The target is a DUF2383 domain-containing protein from Inconstantimicrobium porci.

Target sequence: MIVLVEVDKDIKNLNKYLEGIYMAINTFEHYVSMAKEEKNLSLLKDIELQFKSSAVDIINRIIDLGGKSKDEASLIGKVSETFINIKDKIMVQNDDQLLTEAYKYIETGLKMGNKFLNENELTTKSREIVVQDLKKQNALLDTFPSKIPLKK

Starting binder sequence: MSERDRRLKEQAARVFMEYLEENGITLVQPMSEEDIVRELLKPPRIGFLAVDATRPDGEPHRLALDIDRKEAEVVLLDEDRNKVASETVPLNA

Predicted starting complex, target first:
């Protein structure tokens, strides 16, 4: 169904999605700081880069709509501060646990992203951008090494 | 915030521009080195820039610049965001 959506509502909802992306960037920055093995560090850095690229896609769409996230710096700072307090509860002892946590984070983010699409009105173009972004996030799960060490 | 931070971003911008020239990559929206520095000075927690680009054969790509305090990484991404090339250059004052 094609629904005409006001530009102001579109910008508001894109900013809501963007906040989730900034949260993911901060989370992966924390995961990167915890990684001990080079291959895991590389994987987590590559995933963080993908979320940074996602942020650019959303920001560019907001700008195309004539919108501004006028307080992006202060909003990002506020989100980062809150998220850092939550991340103090993430206790991992090794890289296997770290990768498990990172994998679960992306899975949860995908569920929240799909809920976002169902609960928020977006213009057709904005919806397509978010849908494609979620597809790319889903593909990140395939970049993890075998998430189950099933070999015996 | 610091003069050293700005100097590192200027070095990173030069790395980015040199990568463009060496690899024949064209930005969809032209940017000067100063434009790149300005973009890198946005929100302090994200030393990152990504722009639409084309390879010499005309294929659309994305060129990203990611700054660690000691390194600049230039990453070439294809249309699906797959990493097809990267170069990491140490930064120093």
């Amino acid at each position: 169904m094609i629904v005409l959506v006001e530009v102001d509502k579109d910008i508001k909802n894109l900013n809501k999605y963007l906040e989730g992306i900034y949260m993911a960037i901060n989370t992966f920055e924390h995961y990167v700081s915890m990684a001990k093995e080079e291959k895991n560090l590389s994987l987590l850095k590559d995933i963080e880069l993908q979320f940074k690229s996602s942020a650019v896609d959303i920001i560019n769409r907001i700008i195309d709509l004539g919108g501004k996230s006028k307080d992006e710096a202060s909003l990002i700072g506020k989100v980062s501060e809150t998220f850092i307090n939550i991340k103090d509860k993430i206790m991992v002892q090794n890289d296997d646990q770290l990768l498990t946590e990172a994998y679960k984070y992306i899975e949860t983010g995908l569920k929240m992203g799909n809920k976002f699409l169902n609960e928020n009105e977006l213009t057709t173009k904005s919806r397509e951008i978010v849908v494609q972004d979620l597809k790319k996030q889903n593909a990140l799960l395939d970049t993890f090494p075998s998430k189950i060490p099933l070999k015996k | 915030m610091s003069e050293r931070d700005r100097r590192l971003k200027e070095q990173a911008a030069r790395v980015f521009m040199e990568y463009l020239e060496e690899n024949g990559i064209t930005l969809v929206q032209p940017m000067s080195e100063e434009d790149i520095v300005r973009e890198l000075l946005k929100p302090p927690r994200i030393g990152f820039l990504a722009v639409d680009a084309t390879r010499p054969d005309g294929e659309p790509h994305r060129l990203a610049l990611d700054i660690d305090r000691k390194e600049a990484e230039v990453v070439l991404l294809d249309e699906d965001r797959n990493k097809v090339a990267s170069e990491t250059v140490p930064l120093n004052a």

All structures and binding effects described here come from computation, not from experiment.

Q: The starting binder is the first reference. Its D66 forms a salt bridge with target K52, and its D80 grazes target K136. What does D66W+D80Y do?

A: It brings a large predicted loss, with no reliable binding pose. Trading both acids for bulky aromatics probably costs the charge pairing and may crowd the interface.

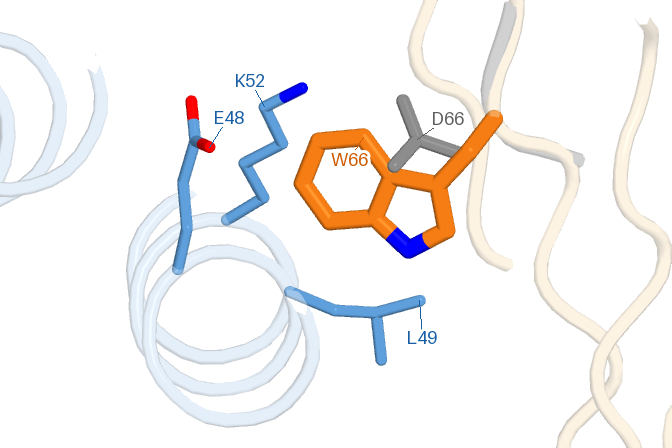
D66W near target E48, L49 and K52, laid onto the reference pose, with the old side chain gray, the new one orange and target residues blue. Each close-up shows one of several predicted models, with close polar atoms joined by dashes; a bond that most other predictions lack is treated as absent in the text.

Q: Binder F48 rests against target L49, K52, S53 and V56. Binder R81, in a loop, hydrogen-bonds through its backbone to target Q50, pairs with D57 and lies against the like-charged K136. How does F48Y+R81D fare?

A: Predicted affinity is about unchanged, and the reference stays. Y48 keeps the ring's contacts and adds a hydrogen bond to target S53, while binder R62 loses its bonds to that serine. D81 pairs with target K136 but sits near the like-charged D57, so gains and costs may cancel.

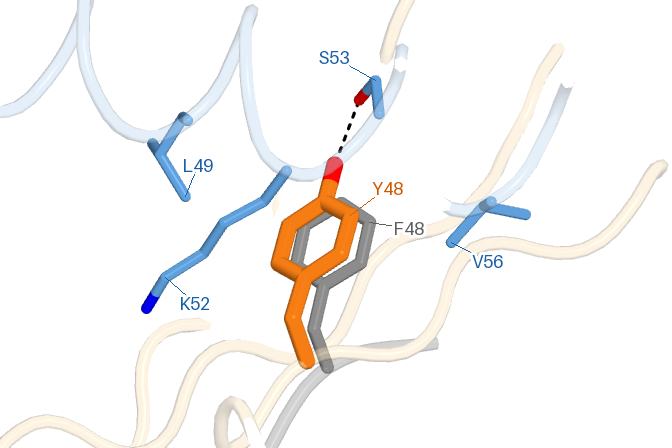
F48Y with target L49, K52, S53 and V56.

Q: What if R81W alone replaces the arginine between target D57 and K136?

A: Predicted affinity is far lower, and no dependable pose emerges. A bulky, neutral ring probably suits this charged patch poorly.

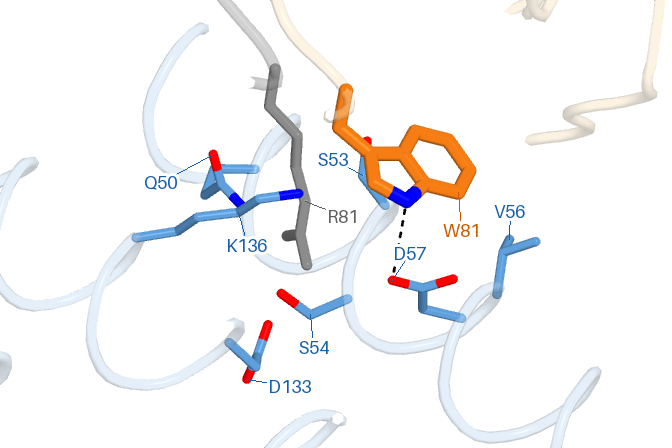
R81W with target Q50, S53, D57 and K136 among the surrounding residues.

Q: And R81Q, which gives the same position a polar amide?

A: The result is a predicted loss. Q81 hydrogen-bonds to target S53, but the salt bridge is gone and binder L77 leaves target L49. A hydrogen bond seems an incomplete substitute for the charge pair.

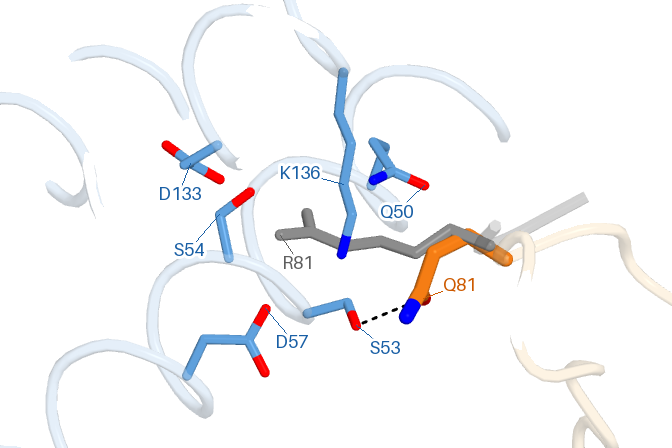
R81Q near target Q50, S53, D57 and K136.

Q: Binder R62 hydrogen-bonds to target S53 and pairs with D57, while binder V75 touches target L49. What follows from R62Y+V75L?

A: A large predicted loss follows, without a trustworthy pose. Lost polar contacts or crowding at target L49 could each be responsible.

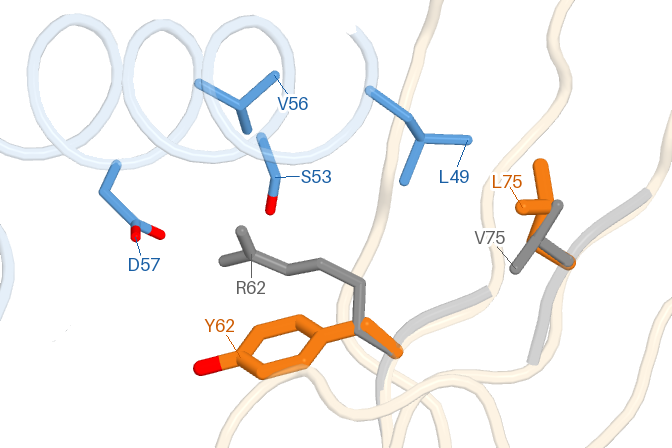
R62Y+V75L laid onto the reference pose, with target L49, S53, V56 and D57.

Q: How does the shorter amide of R81N do in place of the arginine that reaches target D57?

A: Predicted affinity is much lower. N81 keeps only the backbone hydrogen bond to target Q50, and binder D66 touches target L49 while L77 lets go. Every neutral replacement so far has lost ground, suggesting that this position needs a charge partner.

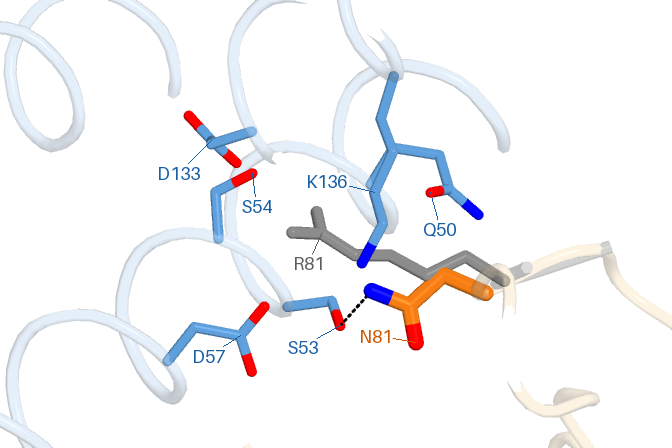
R81N beside target Q50, S53, D57 and K136.

Q: Binder R62 binds target S53 and D57, and binder L77 leans on target L49. What comes of R62L+L77I?

A: The variant shows a large predicted loss and cannot be placed with confidence. Leucine cannot make arginine's polar contacts, and isoleucine branches differently from leucine, but their effects cannot be separated.

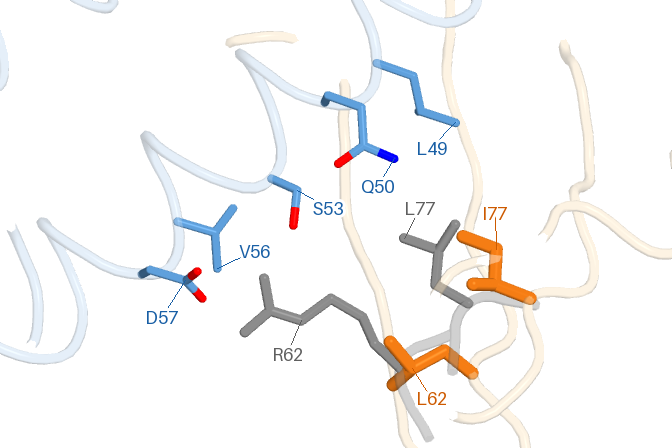
R62L+L77I with target L49, Q50, S53, V56 and D57.

Q: F48G+R81E removes the binder ring covering target L49 through V56 and reverses the charge facing D57. What happens?

A: Predicted affinity falls sharply. The binder takes a different pose, with G48 making a backbone hydrogen bond to target V5 and E81 finding no lasting partner. Losing the ring plausibly unseats the interface, though E81 may contribute.

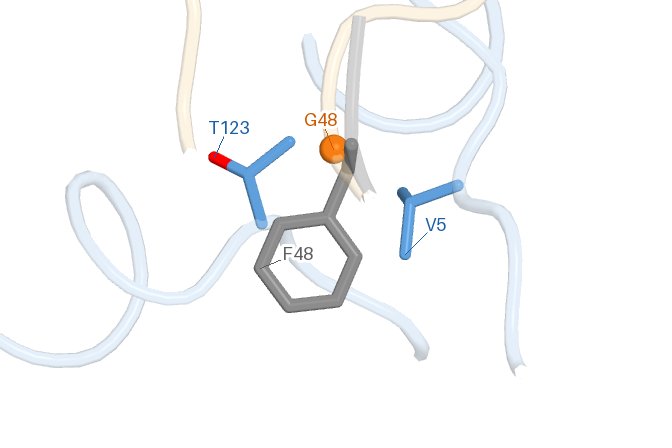
F48G near target V5 and T123, with the earlier binder laid onto the variant's pose.

Q: Binder D68 just brushes target K45, and binder L77 contacts target L49. What is the effect of D68N+L77A?

A: This is a large predicted loss, and the pose is uncertain. Alanine probably leaves target L49 less covered, while asparagine gives up any charge attraction to K45.

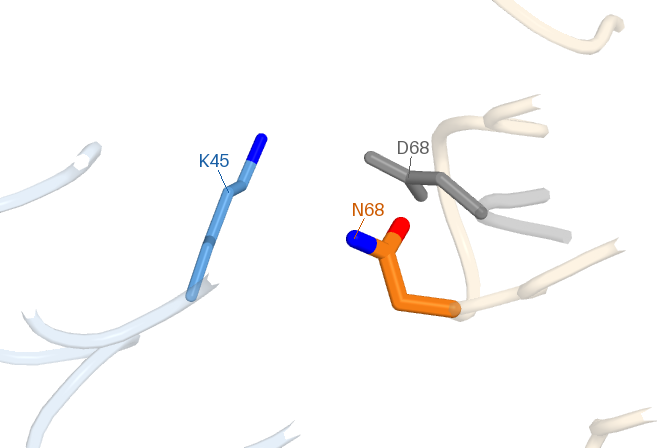
D68N beside target K45.

Q: Binder Q29 has no persistent target contact, and binder I46, in a loop, only skims target I25 and K52. How does Q29E+I46L compare?

A: Predicted affinity is higher, and this variant becomes the reference. L46 settles against target Y22 and binder P44 reaches target I76, although binder A50 loosens from target V56. Leucine's shape may fit this hydrophobic patch better. E29 makes no steady contact, but an indirect role cannot be excluded.

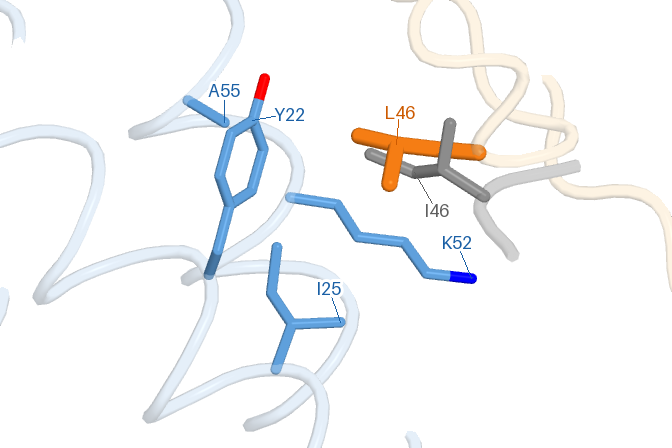
I46L with target Y22, I25, K52 and A55.

Q: What does F48T alone do to the binder's strand contact with target L49, K52, S53 and V56?

A: It causes a large predicted loss and leaves no credible pose. Together with the tyrosine and glycine variants, this suggests that the site needs a broad ring to cover the helix surface.

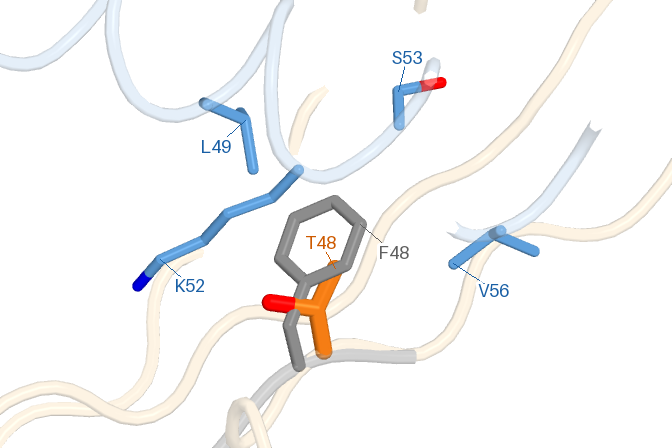
F48T facing target L49, K52, S53 and V56.

Q: Binder M17 sits in a helix without steady target contact, and binder A50 lightly touches target V56. Where does M17F+A50R lead?

A: To a predicted gain, and both substitutions enter the reference. R50 lies along target V56, hydrogen-bonds to the S53 backbone and pairs with D57, while binder R62 gives up its salt bridge. Binder E71 also pairs with target K45. Arginine's long stem and charged tip seem well matched to this spot, though F17, still without lasting contact, may share the credit.

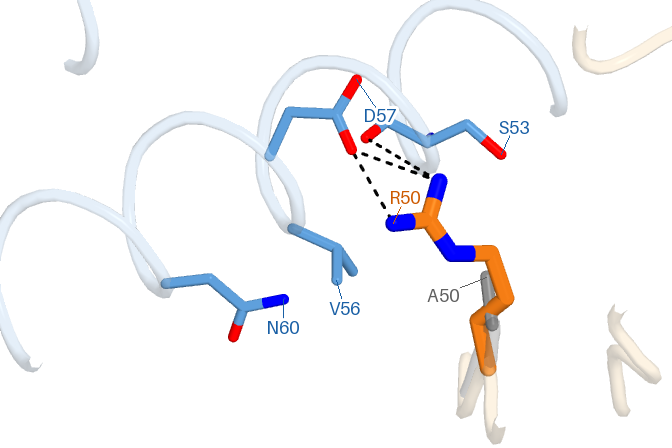
A50R with target S53, V56, D57 and N60.

Q: Binder L46 now touches target Y22, I25 and E72, with a backbone hydrogen bond to K52. Binder V75 still meets target L49. What about L46G+V75R?

A: Predicted affinity is far lower, with no convincing pose. Glycine removes a hydrophobic side chain and arginine puts a charge against a leucine, so either could disrupt the fit.

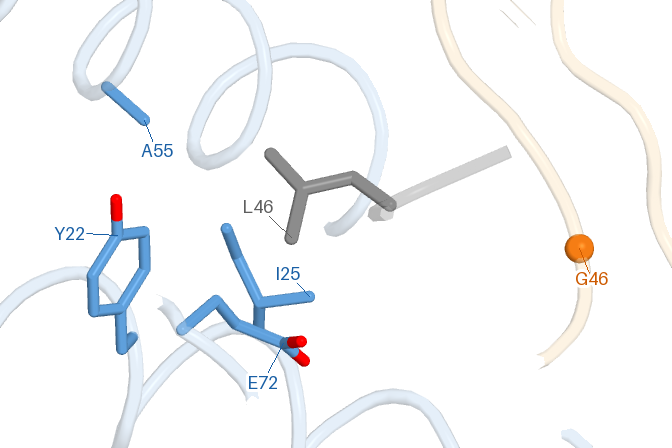
L46G laid onto the reference pose, with target Y22, I25, A55 and E72.

Q: Binder R62 no longer holds a steady target contact. What does R62F change?

A: It gives a predicted gain and is carried forward. F62 makes no lasting contact either. Binder D68 gains a salt bridge with target K45, while R81 loses some contact with target Q50 and S53, so the contacts offer no clear explanation. Earlier replacements here came in pairs, while R62 still bound target D57. Binder R50 may since have made it dispensable.

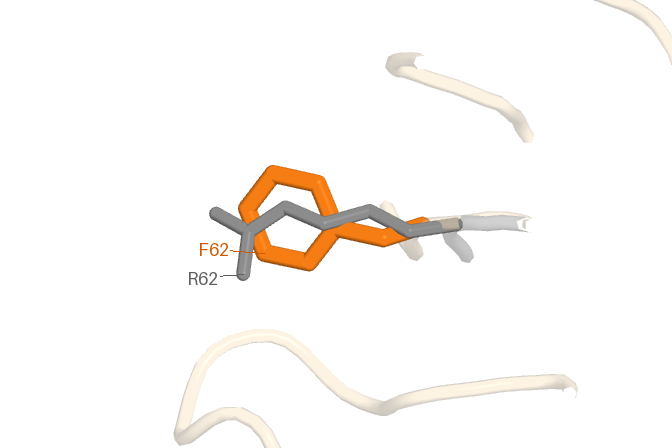
R62F, with no target residue close enough to be drawn.

Q: Binder L46 nestles against target I25, K52 and E72, and binder R50 engages target S53, V56 and D57. How does L46Y+R50E turn out?

A: The predicted loss is large, and no reliable pose remains. Glutamate would face the like-charged target D57, and tyrosine may be too bulky for leucine's place. The reference stands.

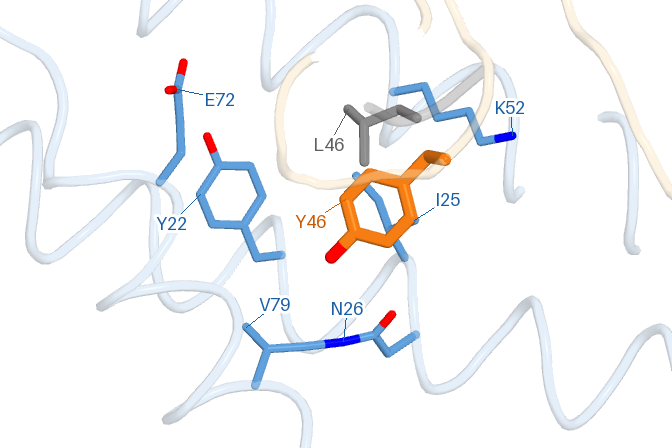
L46Y among target Y22, I25, N26, K52, E72 and V79.

The best design overall carries M17F+Q29E+I46L+A50R+R62F, with a confidently modelled interface and much higher predicted affinity than the start.

Final binder sequence: MSERDRRLKEQAARVFFEYLEENGITLVEPMSEEDIVRELLKPPRLGFLRVDATRPDGEPHFLALDIDRKEAEVVLLDEDRNKVASETVPLNA

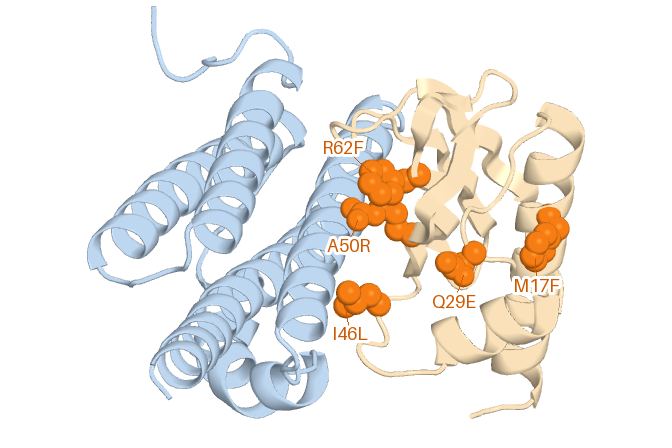
The final complex, with the target pale blue, the binder pale orange and the substituted side chains as orange spheres.

Against this target, the predictions favor a hydrophobic center ringed by matched charges. At the center, binder position 48 needs an aromatic ring over target L49, K52, S53 and V56. Leucine at binder 46 suits the patch near target I25, and V75 helps cover target L49. Around them, the favored design pairs binder R50 and R81 with target D57, D66 with target K52, D68 and E71 with target K45, and K83 with target D46. Binder 62 can take phenylalanine once R50 is present.

The clearest things to avoid are a small side chain at binder 48 and a neutral one at 81. Less certainly, since they were changed only in pairs, the predictions also disfavor glycine or tyrosine at binder 46, an acid at 50, tryptophan at 66, and reshaping V75 or L77.